# Fitting a nanobody to ribosomal protein bL21

The only histidine in this binding site sits between an isoleucine and a lysine, with a phenylalanine just beyond each. That mix of oily and polar side chains belongs to our target, bL21, a protein of the bacterial large ribosomal subunit.

Target sequence: MYAIIEESGGQRIVEQGEDILVDLLEQGQAQKGAKLTFDKVLVVGETGGSAKIGAPYVGGASVTAEVVEPVVMGDKVFIHKFRSKKGYNRKTGHRQRFTHVKITGIHG

Starting nanobody: EVQLVESGGGLVQPGGSLRLSCAASGFTFSLAALSWVRQAPGKGLEWVATIIILLNLITYVDSVKGRFTISRDNAKKSLYLQMNSLRAEDTAVYYCARVEFRIKPSYYDGISIHRGQGTLVTVSS

The two are predicted to dock like this:
Amino acid sequence: MYAIIEESGGQRIVEQGEDILVDLLEQGQAQKGAKLTFDKVLVVGETGGSAKIGAPYVGGASVTAEVVEPVVMGDKVFIHKFRSKKGYNRKTGHRQRFTHVKITGIHG
Amino acid sequence: EVQLVESGGGLVQPGGSLRLSCAASGFTFSLAALSWVRQAPGKGLEWVATIIILLNLITYVDSVKGRFTISRDNAKKSLYLQMNSLRAEDTAVYYCARVEFRIKPSYYDGISIHRGQGTLVTVSS
């Protein structure tokens, strides 16, 4: 089971038990073990199976997560701008701070 | 315990070909976004190609379009980069990276916290 959620002004694919990076919570001051709920769920689906698609959100669906590490460094590998013909940013590789969370459940 | 192991690098003459492989474990491969990135001697990381496996969406940096092909084998949990018509400027350590794929209103990006040790590709006469 996977979900596509809207988080931090963007969208991403998540799976239960997955470690993901989100934008810093509480400016890096979140506590380990703090719980999060993502209630803007666009899709809930099964790998190789059917999917429930929201309009725009799947009603009653949520994804739960828990803070593993409040601050970690991640590399931005690429940026592709939708309307820029030369918007590929190959100068990335600079680290950015994120909060590391683990997906604890997909409900919906 | 994400693991990514690259192989297939070596020395090749200009115009030659190489096929890189990346064995992946510790995550659901069919839901992943994976990239090839490279680092030339003394340079920063350069993005080469990405596949978002669930969406079957493939993108390349302009300098390799028509020469490089990214592919995968879901059963073997392996990512590949077929490199043809190699040039001296393709000389680099090539890394396989698992990326967190993010779609924003005006762009999309990939953030990596996991990549392999790399495999060296040298294109030289």
């Amino acid at each position: 089971m996977y979900a596509i959620i809207e988080e931090s002004g963007g969208q991403r694919i998540v799976e239960q038990g997955e470690d993901i990076l989100v934008d810093l919570l509480e400016q890096g001051q979140a506590q380990k073990g703090a719980k999060l709920t993502f209630d803007k769920v666009l899709v809930v689906g099964e790998t190789g199976g059917s999917a429930k698609i929201g309009a725009p959100y799947v009603g009653g669906a949520s994804v739960t997560a828990e803070v593993v590490e409040p601050v970690v460094m991640g590399d931005k590998v690429f940026i592709h701008k939708f309307r820029s013909k030369k918007g590929y940013n190959r100068k990335t590789g600079h680290r950015q701070r994120f909060t590391h969370v683990k997906i604890t459940g997909i409900h919906g | 315990e994400v693991q990514l192991v690259e192989s297939g690098g070596g020395l090749v003459q200009p115009g030659g070909s190489l096929r890189l492989s990346c064995a992946a474990s510790g995550f659901t491969f069919s839901l992943a976004a994976l990239s090839w990135v490279r680092q030339a001697p003394g340079k920063g990381l350069e993005w080469v190609a990405t596949i978002i496996i669930l969406l079957n969406l493939i993108t390349y940096v302009d300098s390799v379009k028509g020469r490089f092909t990214i592919s995968r084998d879901n059963a073997k949990k392996s990512l590949y980069l077929q490199m043809n018509s190699l040039r001296a400027e393709d000389t680099a350590v090539y890394y396989c990276a698992r990326v967190e794929f993010r779609i924003k209103p005006s762009y999309y990006d990939g953030i990596s916290i996991h990549r392999g040790q790399g495999t060296l590709v040298t294109v030289s006469s």

All structures and binding effects here are computed, not measured. Nanobody numbering runs sequentially along the chain, and each mutant is compared with the current lead, the best design so far.

## CDR3 along the target's backbone

Does S106D damage the interface? No, predicted binding holds. This CDR3 residue hydrogen-bonds to target F82, backbone to backbone, which aspartate can do just as serine does. The current lead keeps its serine.

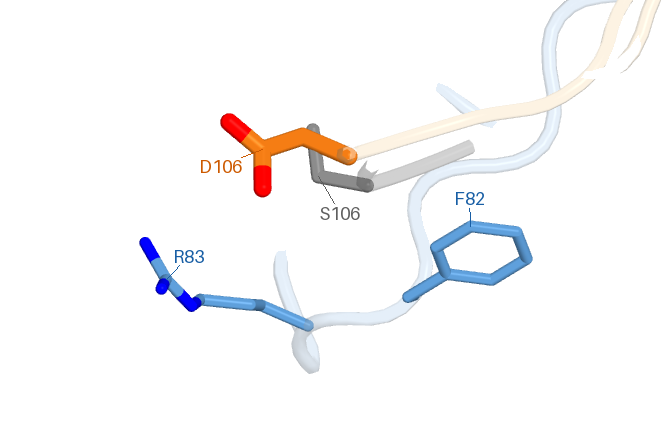
S106D beside target F82 and R83, with the old side chain gray, the new one orange and target residues blue. Each close-up shows one of several predicted models, with close polar atoms joined by dashes; the text counts only contacts that most of the models share.

What's the verdict on S35W+K104Y? Unfavourable, with weaker predicted binding. In the current lead, S35 of CDR1 only grazes target V77 and F78, while K104 of CDR3 hydrogen-bonds to the backbone of target S8. The mutant cannot be placed reliably on the target, and neither swap can be blamed alone.

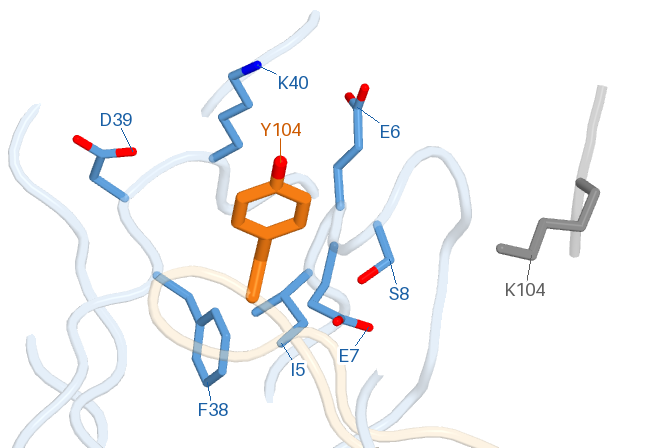
K104Y overlaid on the current lead's pose, near target E6, E7 and S8.

Might I111N bind more poorly? Yes, poorer binding is expected. The binder's I111 rests against target G74, K76 and F98. A polar amide probably suits that aromatic neighbour less well, though the mutant's structure is too uncertain to show it. Isoleucine stays.

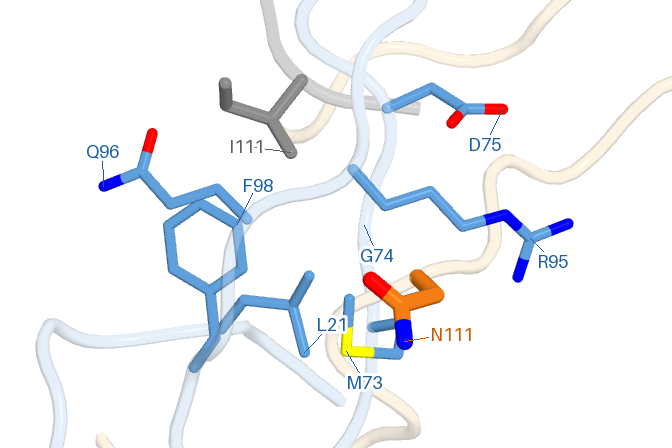
I111N overlaid on the current lead's pose, near target L21, G74 and F98.

How does S112I affect binding? Very positively, by prediction. The backbone hydrogen bond to target D75 remains, and isoleucine adds side-chain packing against the same residue. Its branched shape also favours extended backbones, which may steady the pairing. Elsewhere, binder W47, T50 and F101 gain contact with target I79, while binder Y107 loses it and binder T50 and Y108 leave target F78. This mutant becomes the current lead.

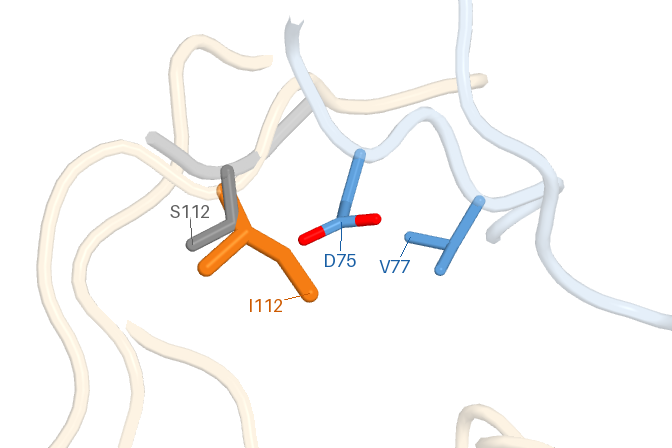
S112I with target D75 and V77.

Is S106D predicted to strengthen or weaken this new lead? Neither; modelled binding stays about the same. The backbone bond to target F82 persists, and serine's contact with target R83 becomes a salt bridge. The attraction may only repay the cost of pulling water off both charges. The swap is not kept.

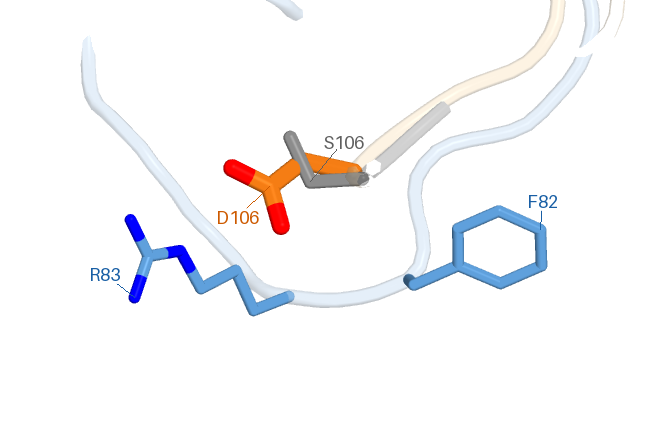
S106D with target F82 and R83.

## Polar contacts in CDR3

Does R98Y harm the interface? No, binding is expected to hold. A salt bridge to target E18 becomes a hydrogen bond, and binder I113 picks up contact with target L21. The glutamate seems content with a neutral partner, but with no clear gain, arginine stays.

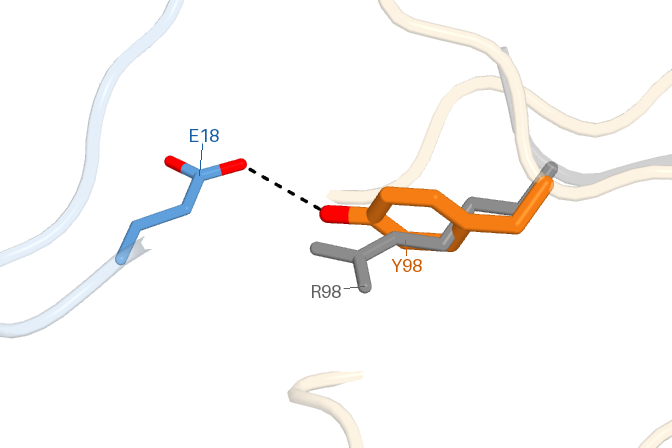
R98Y with target E18.

What's the verdict on E100N? Favourable: predicted binding improves. Asparagine trades a salt bridge with target R12 for a hydrogen bond, still touches target I20 and still bonds to the backbone of target L21. It stops packing against L21, which binder I113 now contacts. A neutral side chain may sit more comfortably near the target's acidic E18 and D19. E100N joins S112I in the current lead.

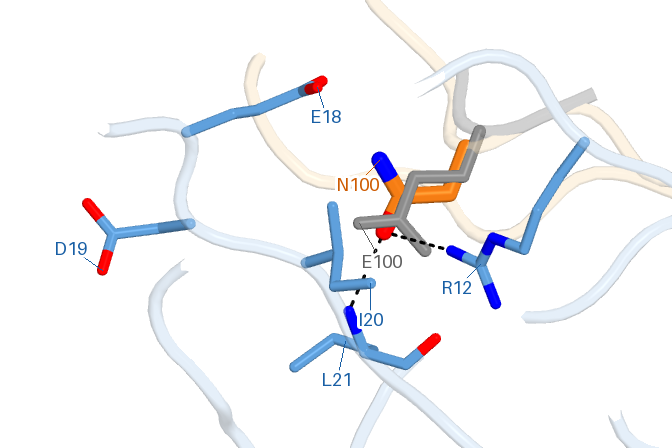
E100N among target R12, E18, D19, I20 and L21.

Might G110K bind less well? Yes, weaker binding is expected. Lysine preserves the backbone bond to target V77, but binder T50 and F101 lose target I79, and framework L45 loses its backbone bond to target G93. Making room for a long side chain plausibly shifts the surrounding fit. Glycine stays.

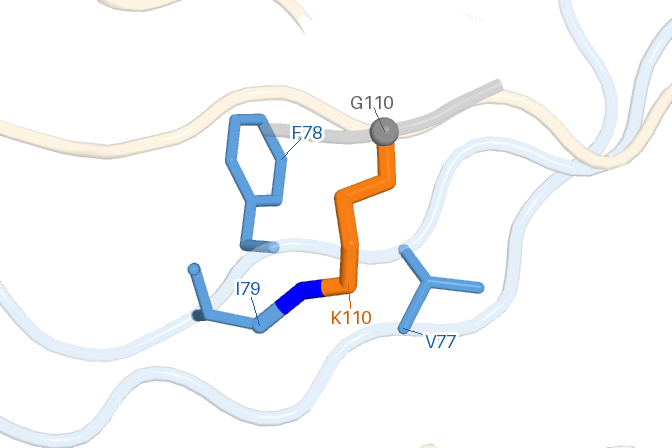
G110K beside target V77, F78 and I79.

## Packing across the three loops

What is the impact of L31R? Strongly negative, by prediction. In CDR1, L31 lies against target Y2 and E15. Arginine keeps the E15 contact and adds a salt bridge to it, plus a hydrogen bond to target T47, but it loses Y2. Packing against that ring appears to be worth more than the new polar links, so leucine remains.

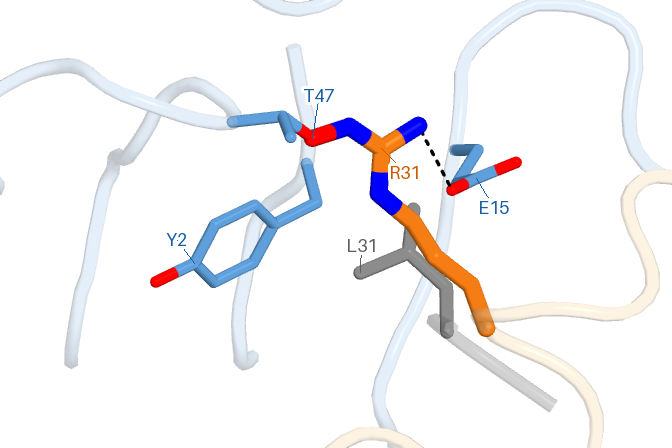
L31R with target Y2, E15 and T47.

Does I111W strengthen or weaken binding? It is predicted to weaken it sharply. The binder's I111 now nestles against target L21 and F98; tryptophan keeps F98 but exchanges L21 for target D75 and K76. Binder I112 shifts its packing from target D75 to V77, and the links from binder L45 to target G93 and binder F101 to target I79 vanish. Together with I111N, this suggests a spot for something oily but modest in size. The current lead stands.

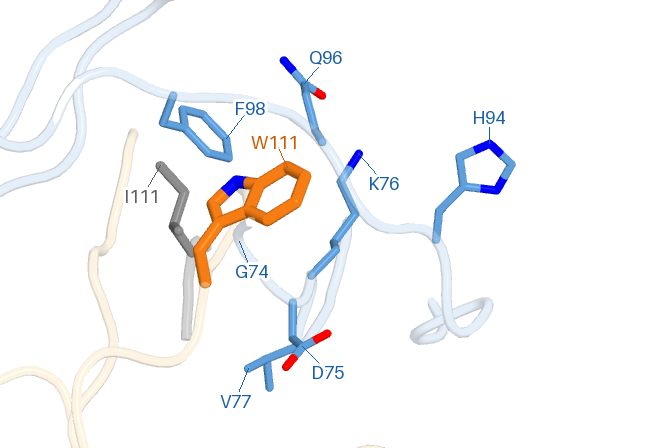
I111W among target D75, K76 and F98.

Does Y107G damage the interface? Yes, predicted binding suffers. The binder's tyrosine leans on target F78, whereas glycine merely skims target H80, K81 and F82. Binder K104 also loses its bond to target S8. Lost aromatic packing and a floppier CDR3 could both contribute, and the swap is dropped.

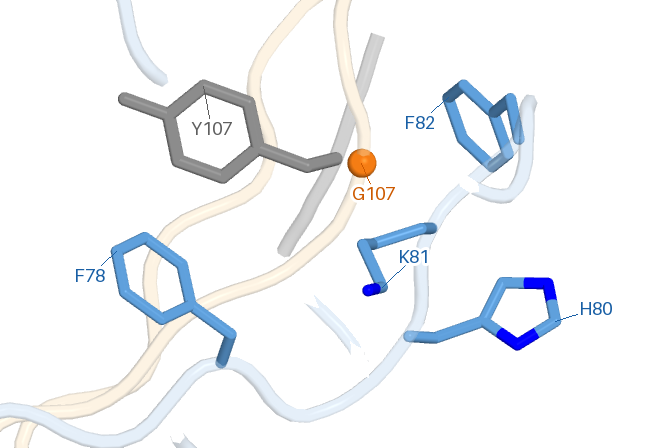
Y107G near target F78, H80, K81 and F82.

What's the verdict on L54N? Unfavourable, with much weaker predicted binding. This CDR2 leucine covers target Y2 and I13, while asparagine hardly reaches Y2. The two side chains are similar in shape, so the likely problem is a polar amide facing a hydrophobic patch. Leucine is retained.

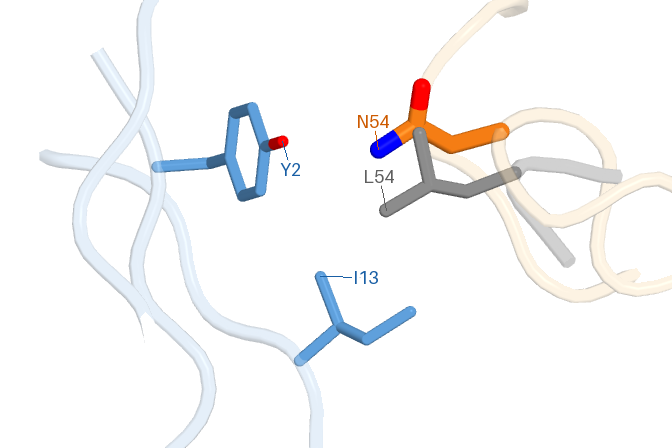
L54N with target Y2 and I13.

Might I52V+I113T bind more poorly? No; it is expected to bind better. Binder position 52, in CDR2, only brushes target I13 with either side chain, and binder position 113 keeps its packing against target L21. These contacts do not explain the gain, and neither swap is tested alone. Both enter the current lead.

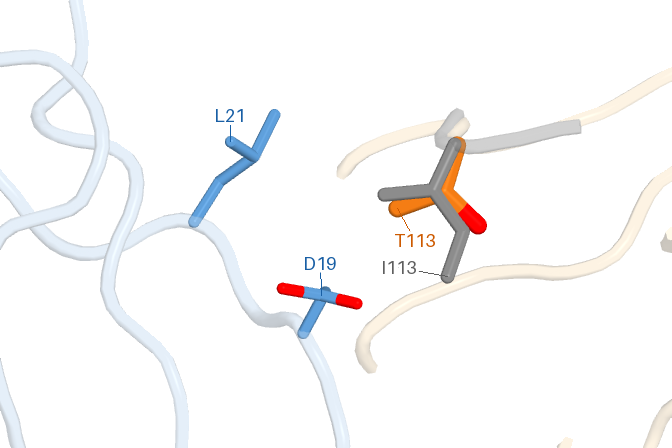
I113T beside target D19 and L21.

## The stretch around the target's histidine

How does Y108L affect binding? Very negatively, by prediction. The binder's Y108 makes backbone bonds with target I79 and H80 and packs against both, as well as target F82. Leucine holds on to I79 alone. Although binder I112 gains target V77, binder L45, N100 and T113 lose their links to target G93, R12 and L21, respectively. The ring may brace a wide part of the interface, and it stays.

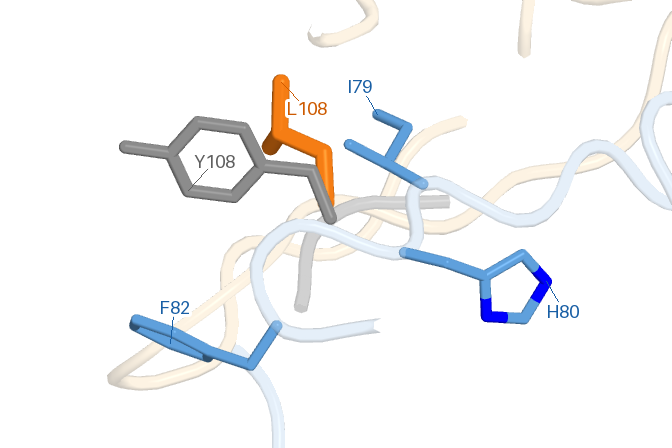
Y108L with target I79, H80 and F82.

Does D109Y strengthen or weaken binding? It is predicted to weaken it. Both side chains touch target K76 and F78, but only aspartate forms a salt bridge with the lysine. Binder R102 moves away from that lysine's like charge and bonds to target E7, while binder I111 gains target G74 and binder T113 loses target L21. The missing salt bridge probably outweighs the gains, so aspartate remains.

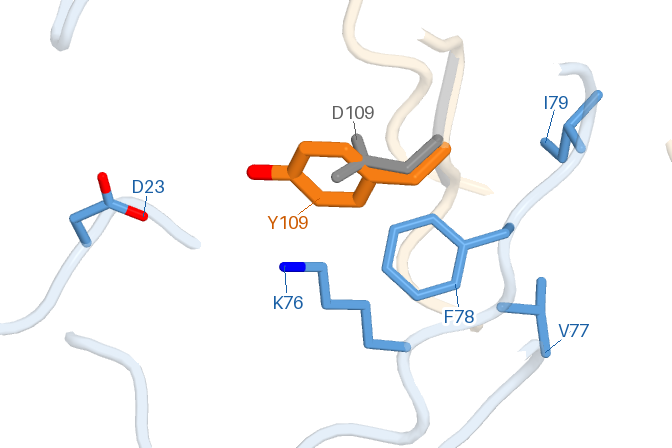
D109Y near target D23, K76 and F78.

Does Y108V hurt the interface? Yes, binding is expected to suffer. Valine keeps the backbone bonds and packing with target I79 and H80 but loses target F82, while binder K104 gains contact with target G10. Holding the histidine may be why valine costs less than leucine, yet neither matches tyrosine's reach. The current lead is unchanged.

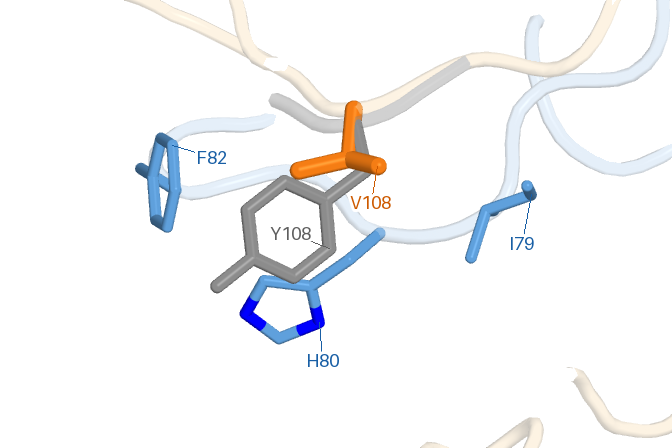
Y108V with target I79, H80 and F82.

## The whole interface

The best design carries I52V+E100N+I112's parent swap S112I+I113T, and is predicted to bind far better than the start, with a confidently modelled interface.

Final sequence: EVQLVESGGGLVQPGGSLRLSCAASGFTFSLAALSWVRQAPGKGLEWVATIVILLNLITYVDSVKGRFTISRDNAKKSLYLQMNSLRAEDTAVYYCARVNFRIKPSYYDGIITHRGQGTLVTVSS

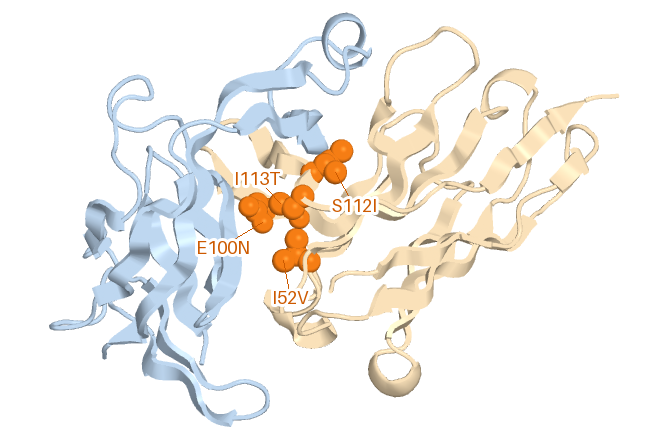
The final complex, with the target pale blue, the binder pale orange and side chains that differ from the start as orange spheres.

The predictions favour a CDR3 that pairs its backbone with the target from D75 to F82 and backs that pairing with well-sized side chains. On the binder, that means tyrosines at 107 and 108, glycine at 110, and isoleucines at 111 and 112. They also favour binder leucines at 31 and 54 against target Y2, and the binder's V52 and T113 as a pair.

Charge appears to help selectively. Aspartate at binder 109 suits target K76, but neutral asparagine is preferred to glutamate at binder 100, and a new salt bridge at binder 106 adds no clear benefit. The predictions argue against extra bulk at binder 110 or 111, shrinking either of those CDR3 tyrosines, and polar side chains at binder 31, 54 or 111.